# Fitting an antibody Fv to a bacterial addiction module antitoxin

The target was a bacterial protein annotated as an addiction module antitoxin, possibly a single domain of it. The site lay near its N-terminus, across a strand and the helical region that follows. The structures and outcomes here were all computed, so each change in binding is a prediction and not a measurement.

Target sequence: MSHKVELTPKAEKYLKSMPKKFARQIIGKLELLGENPRPRGCKKIKADKERFRIHSGNYRIIYEVRDNVLLVLVIRIDHRQGVYKRHIRSIT

Starting Fv: VH: QVQLVESGGGLVQPGGSLRLSCAASGLTLSSYYMNWVRQAPGKGLEWVSVILLAGIEYYADSVKGRFTISRHNSKNTLYLEMNSLRPEDTAVYYCARNRGVGSTPFDVWGQGTTVTVSS VL: DIQLTQSPSSLSASVGDRVTITCQASQDIDDELNWYQQKPGKAPKLLIYDTSKLHTGVPSRFSASGSGTDFTFTISSLQPEDIATYYCQHEPNYNLFNYTFGGGTKVEIK

A model of the two together, with the target as the first chain:
């Protein structure tokens, strides 16, 4: 049973602002959410809203699952903030 | 044998609406990035819209807010719903397949359906 | 926005001639350029993708090369069935799925 994946305007704008190579990797992961909204490695972050997070490299994807209407809503995409001790942005 | 066949074109007045269809045989539409590309009379090719595997949609700026791409998986049919049509939307409309991320050429095309927007 | 300028806009050549068409990008697009053939009254057909890779079933007389901003498409020996308009096409690096086509080059037999 496939879910439709939609992006908020904020998530779409962020995706369009990043290098195409990384954006394509993220889009590949978003498409997998259509087939499996709760993939291995996802983490639930808000119990009452069915919100989850997954990663693509140093990018974090926050999304909400609405099973009753077969929808995955991508709320936000941002860069991981857990690097105060070092900046580990590698170019590859 | 892979085939895409467009239909639903016709003559419409400015401000009108029209829905185009693209029926697929020999391929499952939901396995590919499906596109609409148009060609005004005597002009070159212009990309219009794409729908991805999971239903993510993108639009050319010239049609954003007026056109809606969609598909019906059980009918294996792609749609383009066109509203608030303008004379500059007059064109042959093609549906075209692209295999997705990585190589993104349009490797399968339909024969097109003609939309004329004229008062 | 990236613009693609094809040269020439039209040409006439004899059967057997070598035909060369250029496509110039307004900025560096690396190797992300495709070529299509459109015969009169027909839909476009993919010939070459990713600058130089021949699509399945395309005759070896078609070739292409280039990088950065300057790209070349060649028919080594023009045949009567090659009468068509040829288009280059690019997906811009920064604006996903915002495909850009060149203006086309019409090829005729003289």
């Amino acid at each position: 049973m496939s879910h439709k994946v939609e992006l908020t305007p904020k998530a779409e704008k962020y995706l369009k602002s990043m290098p195409k190579k990384f954006a394509r990797q993220i889009i590949g992961k978003l498409e997998l959410l259509g087939e499996n909204p709760r993939p291995r490695g996802c983490k639930k972050i808000k119990a009452d809203k069915e919100r989850f997070r997954i990663h693509s490299g140093n990018y974090r994807i926050i999304y909400e699952v609405r099973d009753n209407v077969l929808l995955v809503l991508v709320i936000r995409i941002d860069h991981r903030q857990g690097v105060y001790k070092r900046h580990i942005r590698s170019i590859t | 044998q892979v085939q895409l066949v467009e239909s639903g074109g016709g003559l419409v007045q400015p401000g009108g609406s029209l829905r185009l269809s693209c029926a697929a045989s020999g391929l499952t539409l939901s396995s590919y990035y499906m596109n609409w590309v148009r060609q005004a009379p005597g002009k070159g090719l212009e990309w219009v819209s794409v729908i991805l595997l999971a239903g993510i949609e993108y639009y050319a700026d010239s049609v954003k807010g007026r056109f809606t791409i969609s598909r019906h998986n059980s009918k294996n049919t792609l749609y383009l719903e066109m509203n608030s049509l303008r004379p500059e939307d007059t064109a042959v409309y093609y549906c075209a397949r692209n295999r997705g991320v990585g190589s993104t050429p349009f490797d399968v095309w339909g024969q097109g359906t003609t939309v004329t927007v004229s008062s | 926005d990236i613009q693609l300028t094809q040269s020439p806009s039209s040409l006439s050549a004899s059967v057997g001639d070598r035909v060369t068409i250029t496509c110039q990008a307004s900025q560096d697009i690396d190797d992300e350029l495709n070529w299509y053939q459109q015969k009169p009254g027909k839909a476009p057909k993919l010939l070459i993708y990713d600058t130089s890779k021949l699509h399945t079933g395309v005759p070896s007389r078609f070739s292409a090369s280039g990088s950065g901003t300057d790209f070349t498409f060649t028919i080594s020996s023009l045949q009567p069935e090659d009468i068509a308009t040829y288009y280059c096409q690019h997906e811009p690096n920064y604006n996903l799925f915002n495909y850009t086509f060149g203006g086309g080059t019409k090829v005729e037999i003289k």

Numbering runs sequentially along each chain and follows no antibody scheme. At the start, heavy-chain CDR-H2 lay against target Lys4, Val5, Leu7, Leu30 and Glu31, while light-chain Glu32 and Glu91 formed salt bridges with target Lys20 and Arg24, respectively.

## The heavy-chain loops and neighbouring CDR-L3

The first design changed heavy-chain glycine 102 to tryptophan, at a CDR-H3 position with no steady target contact. Predicted binding was reduced. The Fv could not be placed reliably, leaving no contacts to explain why.

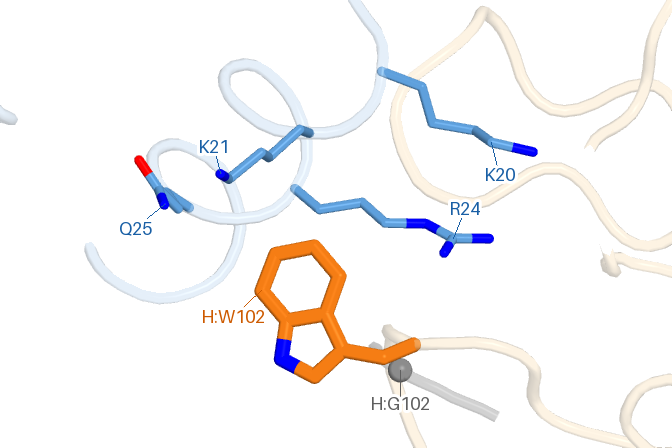
Heavy-chain glycine 102 (gray) to tryptophan (orange), overlaid on the earlier pose near target Lys20, Lys21, Arg24 and Gln25 (blue). These views use one predicted model apiece and draw its polar contacts as dashes; the description keeps to bonds found in a majority of the models.

Next, heavy-chain isoleucine 56 to proline came with heavy-chain valine 101 to phenylalanine. The isoleucine had rested against target Val5, Leu7 and Leu30, whereas the valine had no lasting partner. The pair ranked worse, with no dependable pose. Lost hydrophobic packing was a plausible cause, though neither swap was isolated.

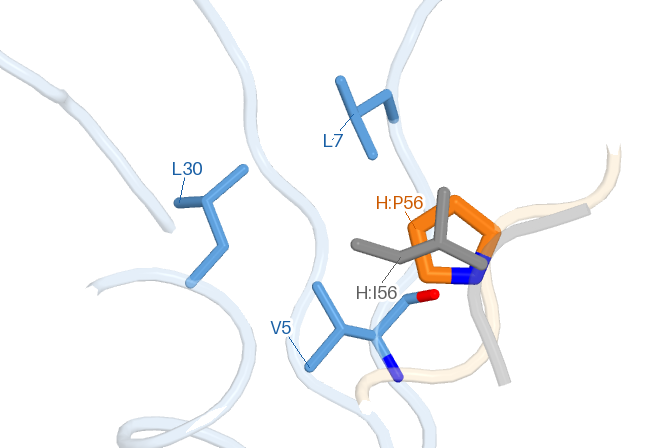
Heavy-chain isoleucine 56 to proline, overlaid near target Val5, Leu7 and Leu30.

Heavy-chain leucine 52 to proline replaced a CDR-H2 side chain that leaned on target Glu31. The modelled interaction got weaker and its geometry uncertain. Proline may have distorted the loop.

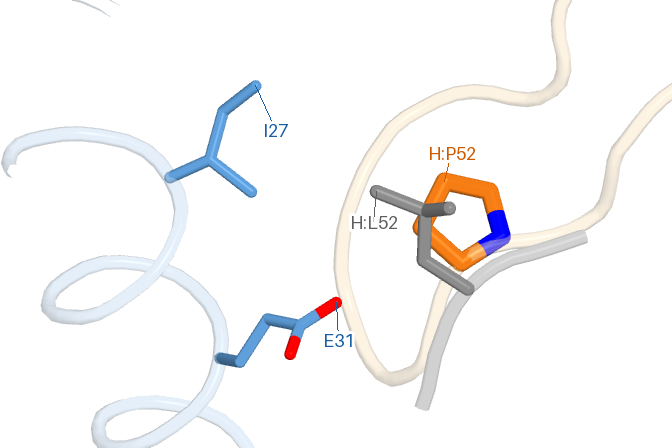
Heavy-chain leucine 52 to proline, overlaid beside target Ile27 and Glu31.

In CDR-L3, light-chain phenylalanine 97 to isoleucine removed a ring that made no consistent target contact. The design was predicted to bind more weakly, and its unresolved pose offered no explanation.

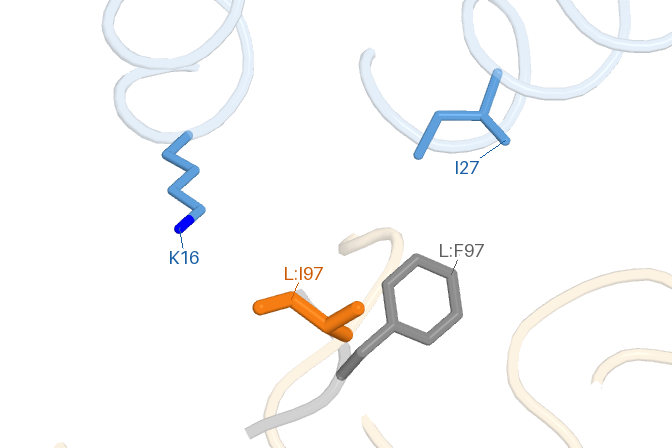
Light-chain phenylalanine 97 to isoleucine, overlaid near target Lys16 and Ile27.

Heavy-chain leucine 52 to arginine was combined with light-chain histidine 90 to tryptophan. The leucine had packed against target Glu31, and the histidine had grazed target Lys20. This ranked worse, without a settled pose. Arginine can pair with glutamate, but either larger side chain might have crowded the interface.

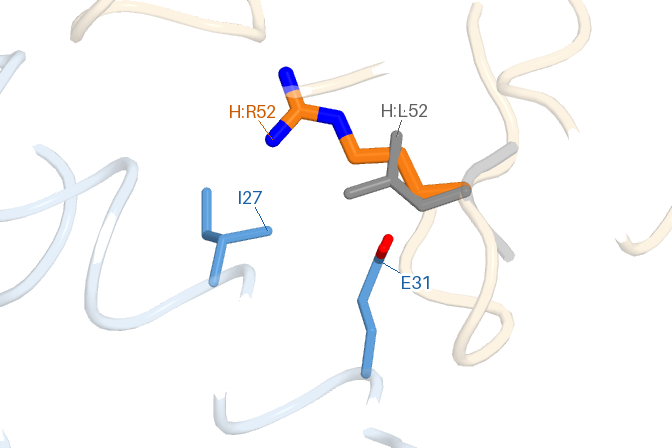
Heavy-chain leucine 52 to arginine, overlaid beside target Ile27 and Glu31.

Heavy-chain alanine 54 to glycine trimmed a residue that sat against target Val5 and Glu31 and shared a backbone hydrogen bond with that valine. The swap was expected to reduce affinity and left the placement doubtful. Removing the methyl group probably cost packing and loosened the loop.

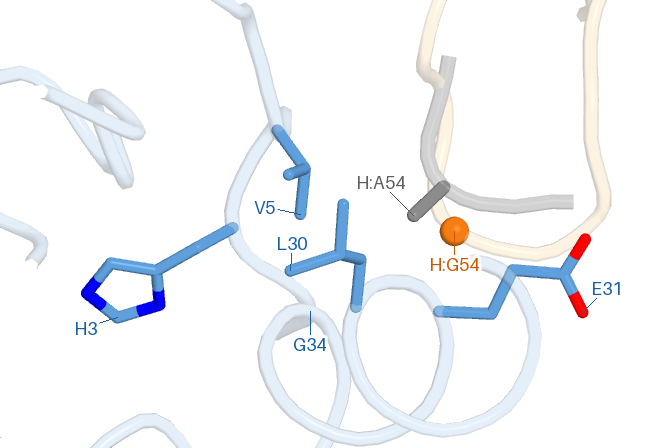
Heavy-chain alanine 54 to glycine, with target Val5, Leu30 and Glu31.

## CDR-L3 and the helical face

Light-chain tyrosine 94 to glutamate put an acid where the tyrosine had brushed target Lys16. Despite the complementary charges, predicted binding was reduced, and no trustworthy pose emerged to show why.

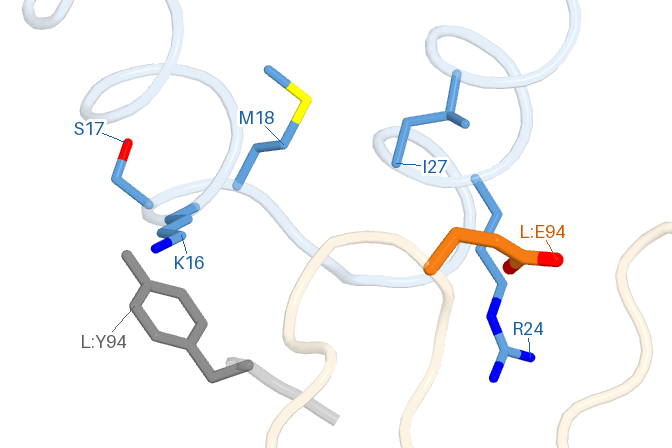
Light-chain tyrosine 94 to glutamate, overlaid near target Lys16, Ser17 and Met18.

Light-chain leucine 96 to tryptophan enlarged a side chain in glancing contact with target Leu15, Ala23 and Ile27. The design ranked worse and could not be positioned with confidence. The indole may have been too large for this patch.

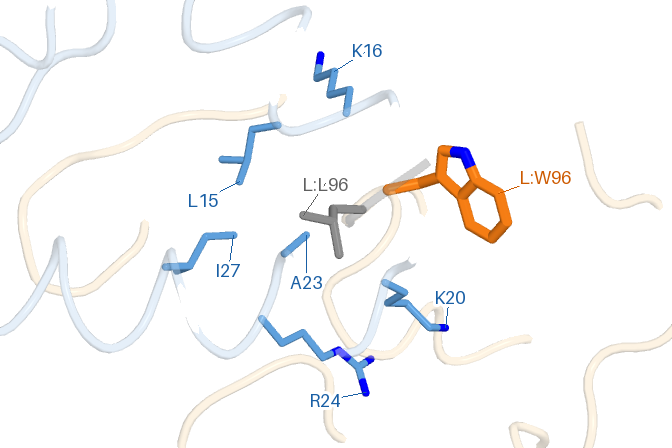
Light-chain leucine 96 to tryptophan, overlaid near target Leu15, Ala23 and Ile27.

Light-chain leucine 96 to arginine offered the same patch a positive charge. The modelled interaction weakened, again with no clear pose. A long cation probably suited neither the nonpolar surface nor the target lysines around it.

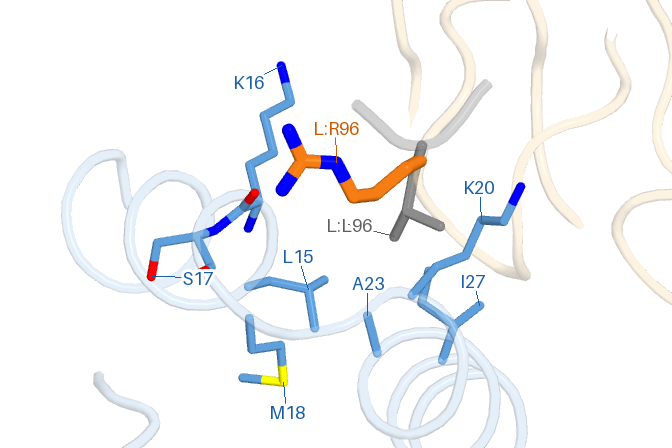
Light-chain leucine 96 to arginine, overlaid near target Lys16, Lys20, Ala23 and Ile27.

Light-chain leucine 96 to histidine, at that patch again, came with light-chain phenylalanine 97 to glycine, where the ring had no steady partner. Predicted binding was essentially unchanged, and the swaps were not kept. The Fv sat differently, with a backbone hydrogen bond linking the histidine to target Glu12 and the glycine unengaged, so this said little about the original patch.

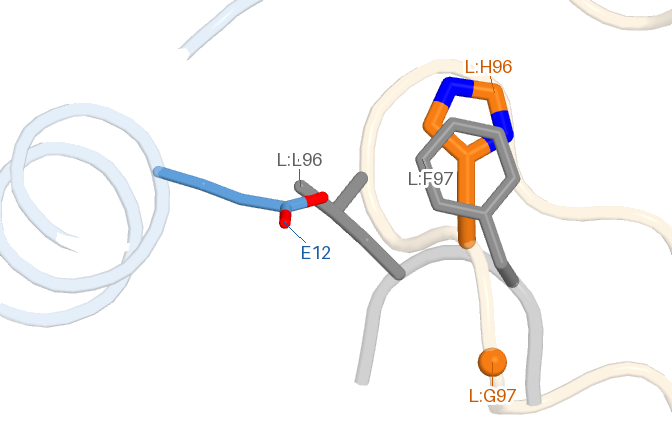
Light-chain leucine 96 to histidine and phenylalanine 97 to glycine near target Glu12, with the old binder laid onto the new pose.

## The loops facing target Lys20, Arg24 and Glu31

Light-chain asparagine 93 to glutamate altered a residue lying against target Lys20. The design was predicted to bind more weakly. Its pose was too uncertain to explain why an acid beside a lysine did not help.

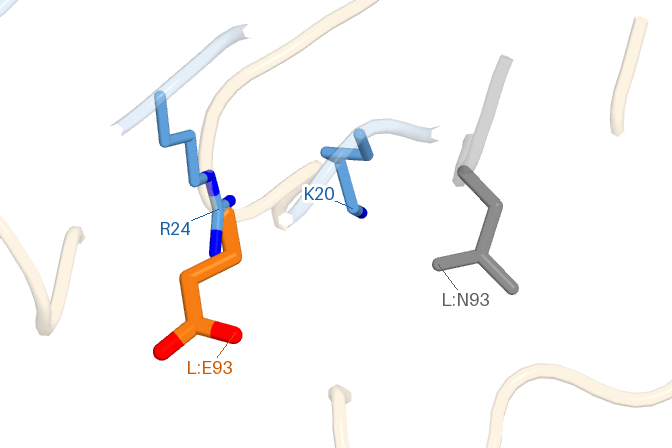
Light-chain asparagine 93 to glutamate, overlaid near target Lys20 and Arg24.

Heavy-chain leucine 53 to tyrosine was paired with heavy-chain valine 101 to isoleucine. The leucine had met target Glu31 through packing and a backbone hydrogen bond, while the valine had no regular contact. Predicted binding fell, and without a credible pose or separate swaps, neither could be blamed.

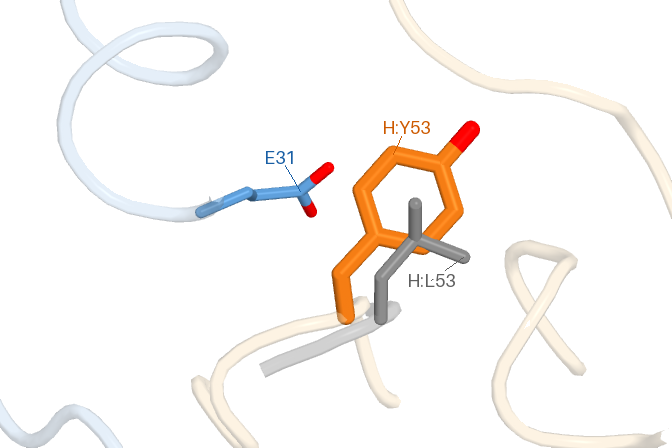
Heavy-chain leucine 53 to tyrosine, overlaid beside target Glu31.

Light-chain proline 92 to tyrosine changed a residue whose backbone hydrogen-bonded to target Lys20. It ranked worse, so the starting Fv was still the working design. No reliable pose emerged; perhaps the aromatic ring fitted the loop poorly.

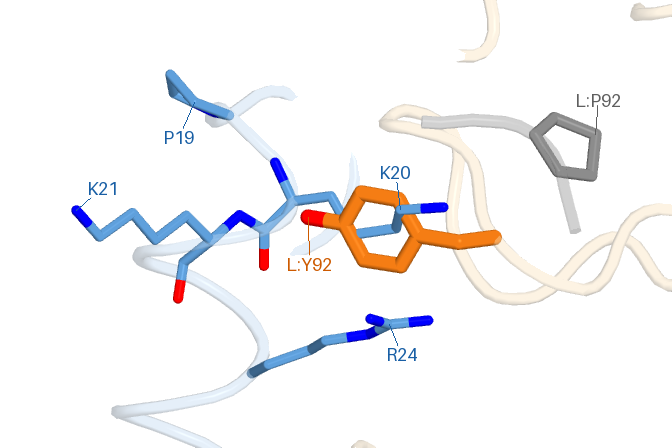
Light-chain proline 92 to tyrosine, overlaid near target Pro19, Lys20 and Arg24.

Heavy-chain glycine 102 to tryptophan was then combined with light-chain proline 92 to glutamine. The glycine had lacked a steady contact, and the proline had its backbone bond to target Lys20. This was predicted to bind far more tightly and became the working design.

The new side chains did little directly: the tryptophan skimmed target Arg24, and the glutamine target Lys20. Elsewhere, light-chain Asn93 gained a backbone-to-backbone hydrogen bond with target Lys20, light-chain Tyr94 settled against target Pro19, and heavy-chain Tyr58 met target Glu12, while heavy-chain Tyr33 lost its packing with target Glu31. Glutamine may have let CDR-L3 reseat in a way tyrosine had not. However, it was never tried alone, and the tryptophan alone had ranked worse, so the gain could be assigned only to the pair.

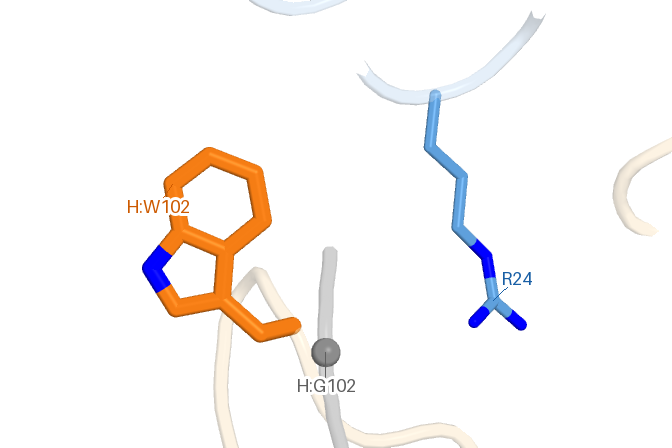
Heavy-chain glycine 102 to tryptophan, with target Arg24.

## CDR-H2 beside the target strand

Heavy-chain glycine 55 to isoleucine added a branched side chain where the loop just reached target Lys4 and Val5. The modelled interaction got much weaker than the working design's, with no convincing placement. The turn may have needed glycine's small size or backbone freedom.

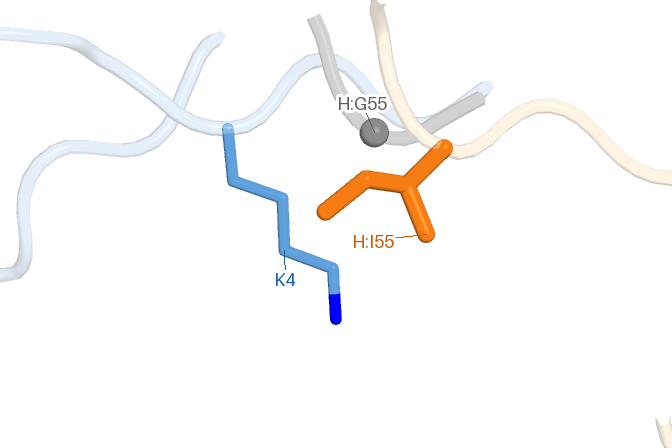
Heavy-chain glycine 55 to isoleucine, with target Lys4.

Heavy-chain leucine 52 to glycine removed a side chain that by then only grazed target Ile27 and Glu31. Predicted binding was greatly reduced and the pose became uncertain. Since designs with proline or arginine here had also ranked worse, leucine may have supported the loop's shape more than its contacts suggested.

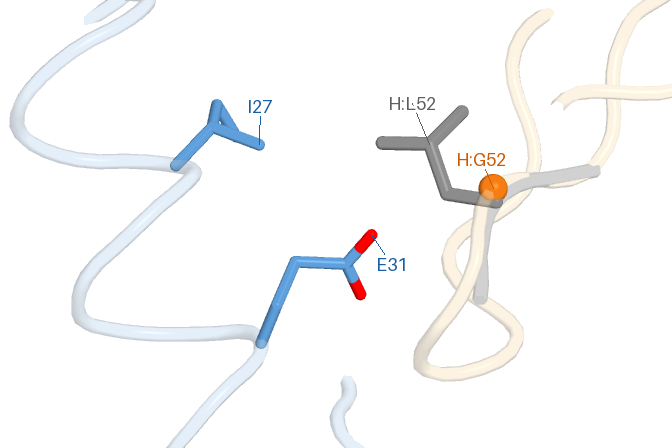
Heavy-chain leucine 52 to glycine, overlaid beside target Ile27 and Glu31.

## The surface between target Glu12 and Ile27

Light-chain leucine 96 to proline changed a residue that now nestled against target Lys20, Ala23, Arg24 and Ile27. Predicted binding improved, and the swap joined the working design. Proline kept the contacts with target Ala23 and Ile27. Target Lys20 gained a salt bridge from light-chain Asp30 and a hydrogen bond from light-chain His90, and light-chain Asn95 reached target Lys16, although heavy-chain Tyr33 lost its hydrogen bond to target Glu31. A compact, rigid ring may have organised the loop where tryptophan and arginine were too bulky, though those, like histidine, had been tried in the starting Fv.

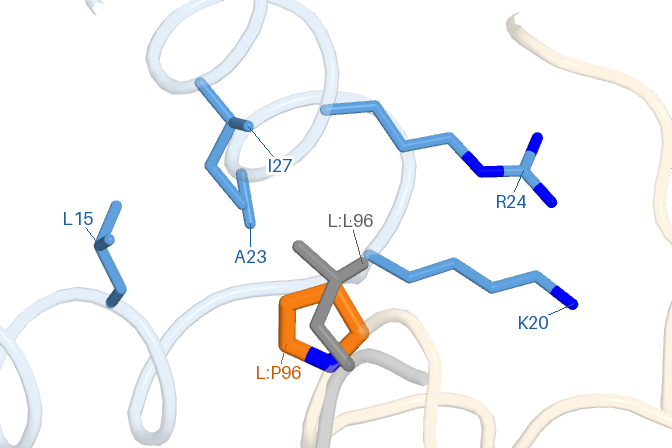
Light-chain leucine 96 to proline, with target Lys20, Ala23, Arg24 and Ile27.

Heavy-chain tyrosine 58 to phenylalanine took the hydroxyl from a CDR-H2 residue that hydrogen-bonded to target Glu12 and lay against both it and target Ile27. The swap was expected to enhance affinity and was kept. The ring now rested on target Glu12 and Lys16, and heavy-chain Lys64, in the framework, formed a salt bridge with that glutamate. Heavy-chain Ile56 and Trp102 gained packing with target Leu30 and Ile27, respectively. In exchange, light-chain His90 and Glu91 lost hydrogen bonds to target Lys20, and light-chain Pro96 drew away from target Ile27. Removing the hydroxyl may have freed the glutamate for a charged partner.

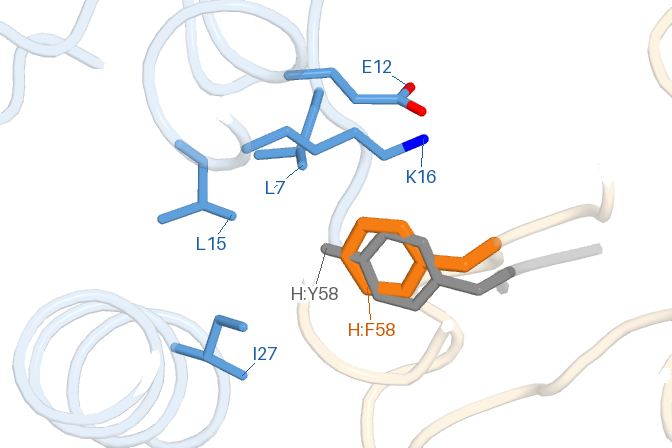
Heavy-chain tyrosine 58 to phenylalanine, with target Glu12, Lys16 and Ile27.

## The whole interface

The best design carried heavy-chain Phe58 and Trp102 with light-chain Gln92 and Pro96. It ranked far better than the start, and its interface was predicted with confidence.

Final Fv: VH: QVQLVESGGGLVQPGGSLRLSCAASGLTLSSYYMNWVRQAPGKGLEWVSVILLAGIEFYADSVKGRFTISRHNSKNTLYLEMNSLRPEDTAVYYCARNRGVWSTPFDVWGQGTTVTVSS VL: DIQLTQSPSSLSASVGDRVTITCQASQDIDDELNWYQQKPGKAPKLLIYDTSKLHTGVPSRFSASGSGTDFTFTISSLQPEDIATYYCQHEQNYNPFNYTFGGGTKVEIK

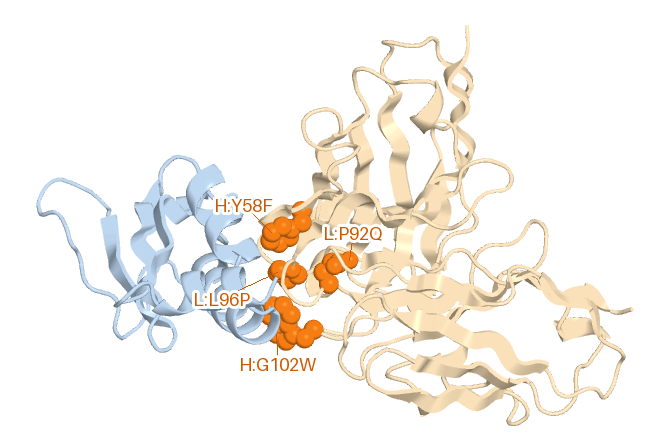
The final complex, with the target pale blue, the binder pale orange and the side chains that differ from the start as orange spheres.

The predictions favored a close-fitting CDR-H2 along the target strand. That meant small residues at heavy-chain Ala54 and Gly55 for backbone hydrogen bonds, leucines at heavy-chain positions 52 and 53 against target Glu31, and hydrophobic heavy-chain Ile56 against target Val5, Leu7 and Leu30. On the helical face, they favored a ring without a hydroxyl at heavy-chain position 58 and a compact proline at light-chain position 96. Heavy-chain Trp102 covered target Arg24 and Ile27, but was favored only together with light-chain Gln92.

Charge pairs completed the modelled interface: light-chain Asp30, Glu32 and Glu91 around target Lys20 and Arg24, heavy-chain Glu57 with target Lys4, and heavy-chain Lys64 with target Glu12. Even so, the predictions argued against extra acids at light-chain positions 93 and 94, or tryptophan or arginine at light-chain position 96, at least in the starting Fv. They also favored leaving heavy-chain Leu52, Ala54 and Gly55 alone.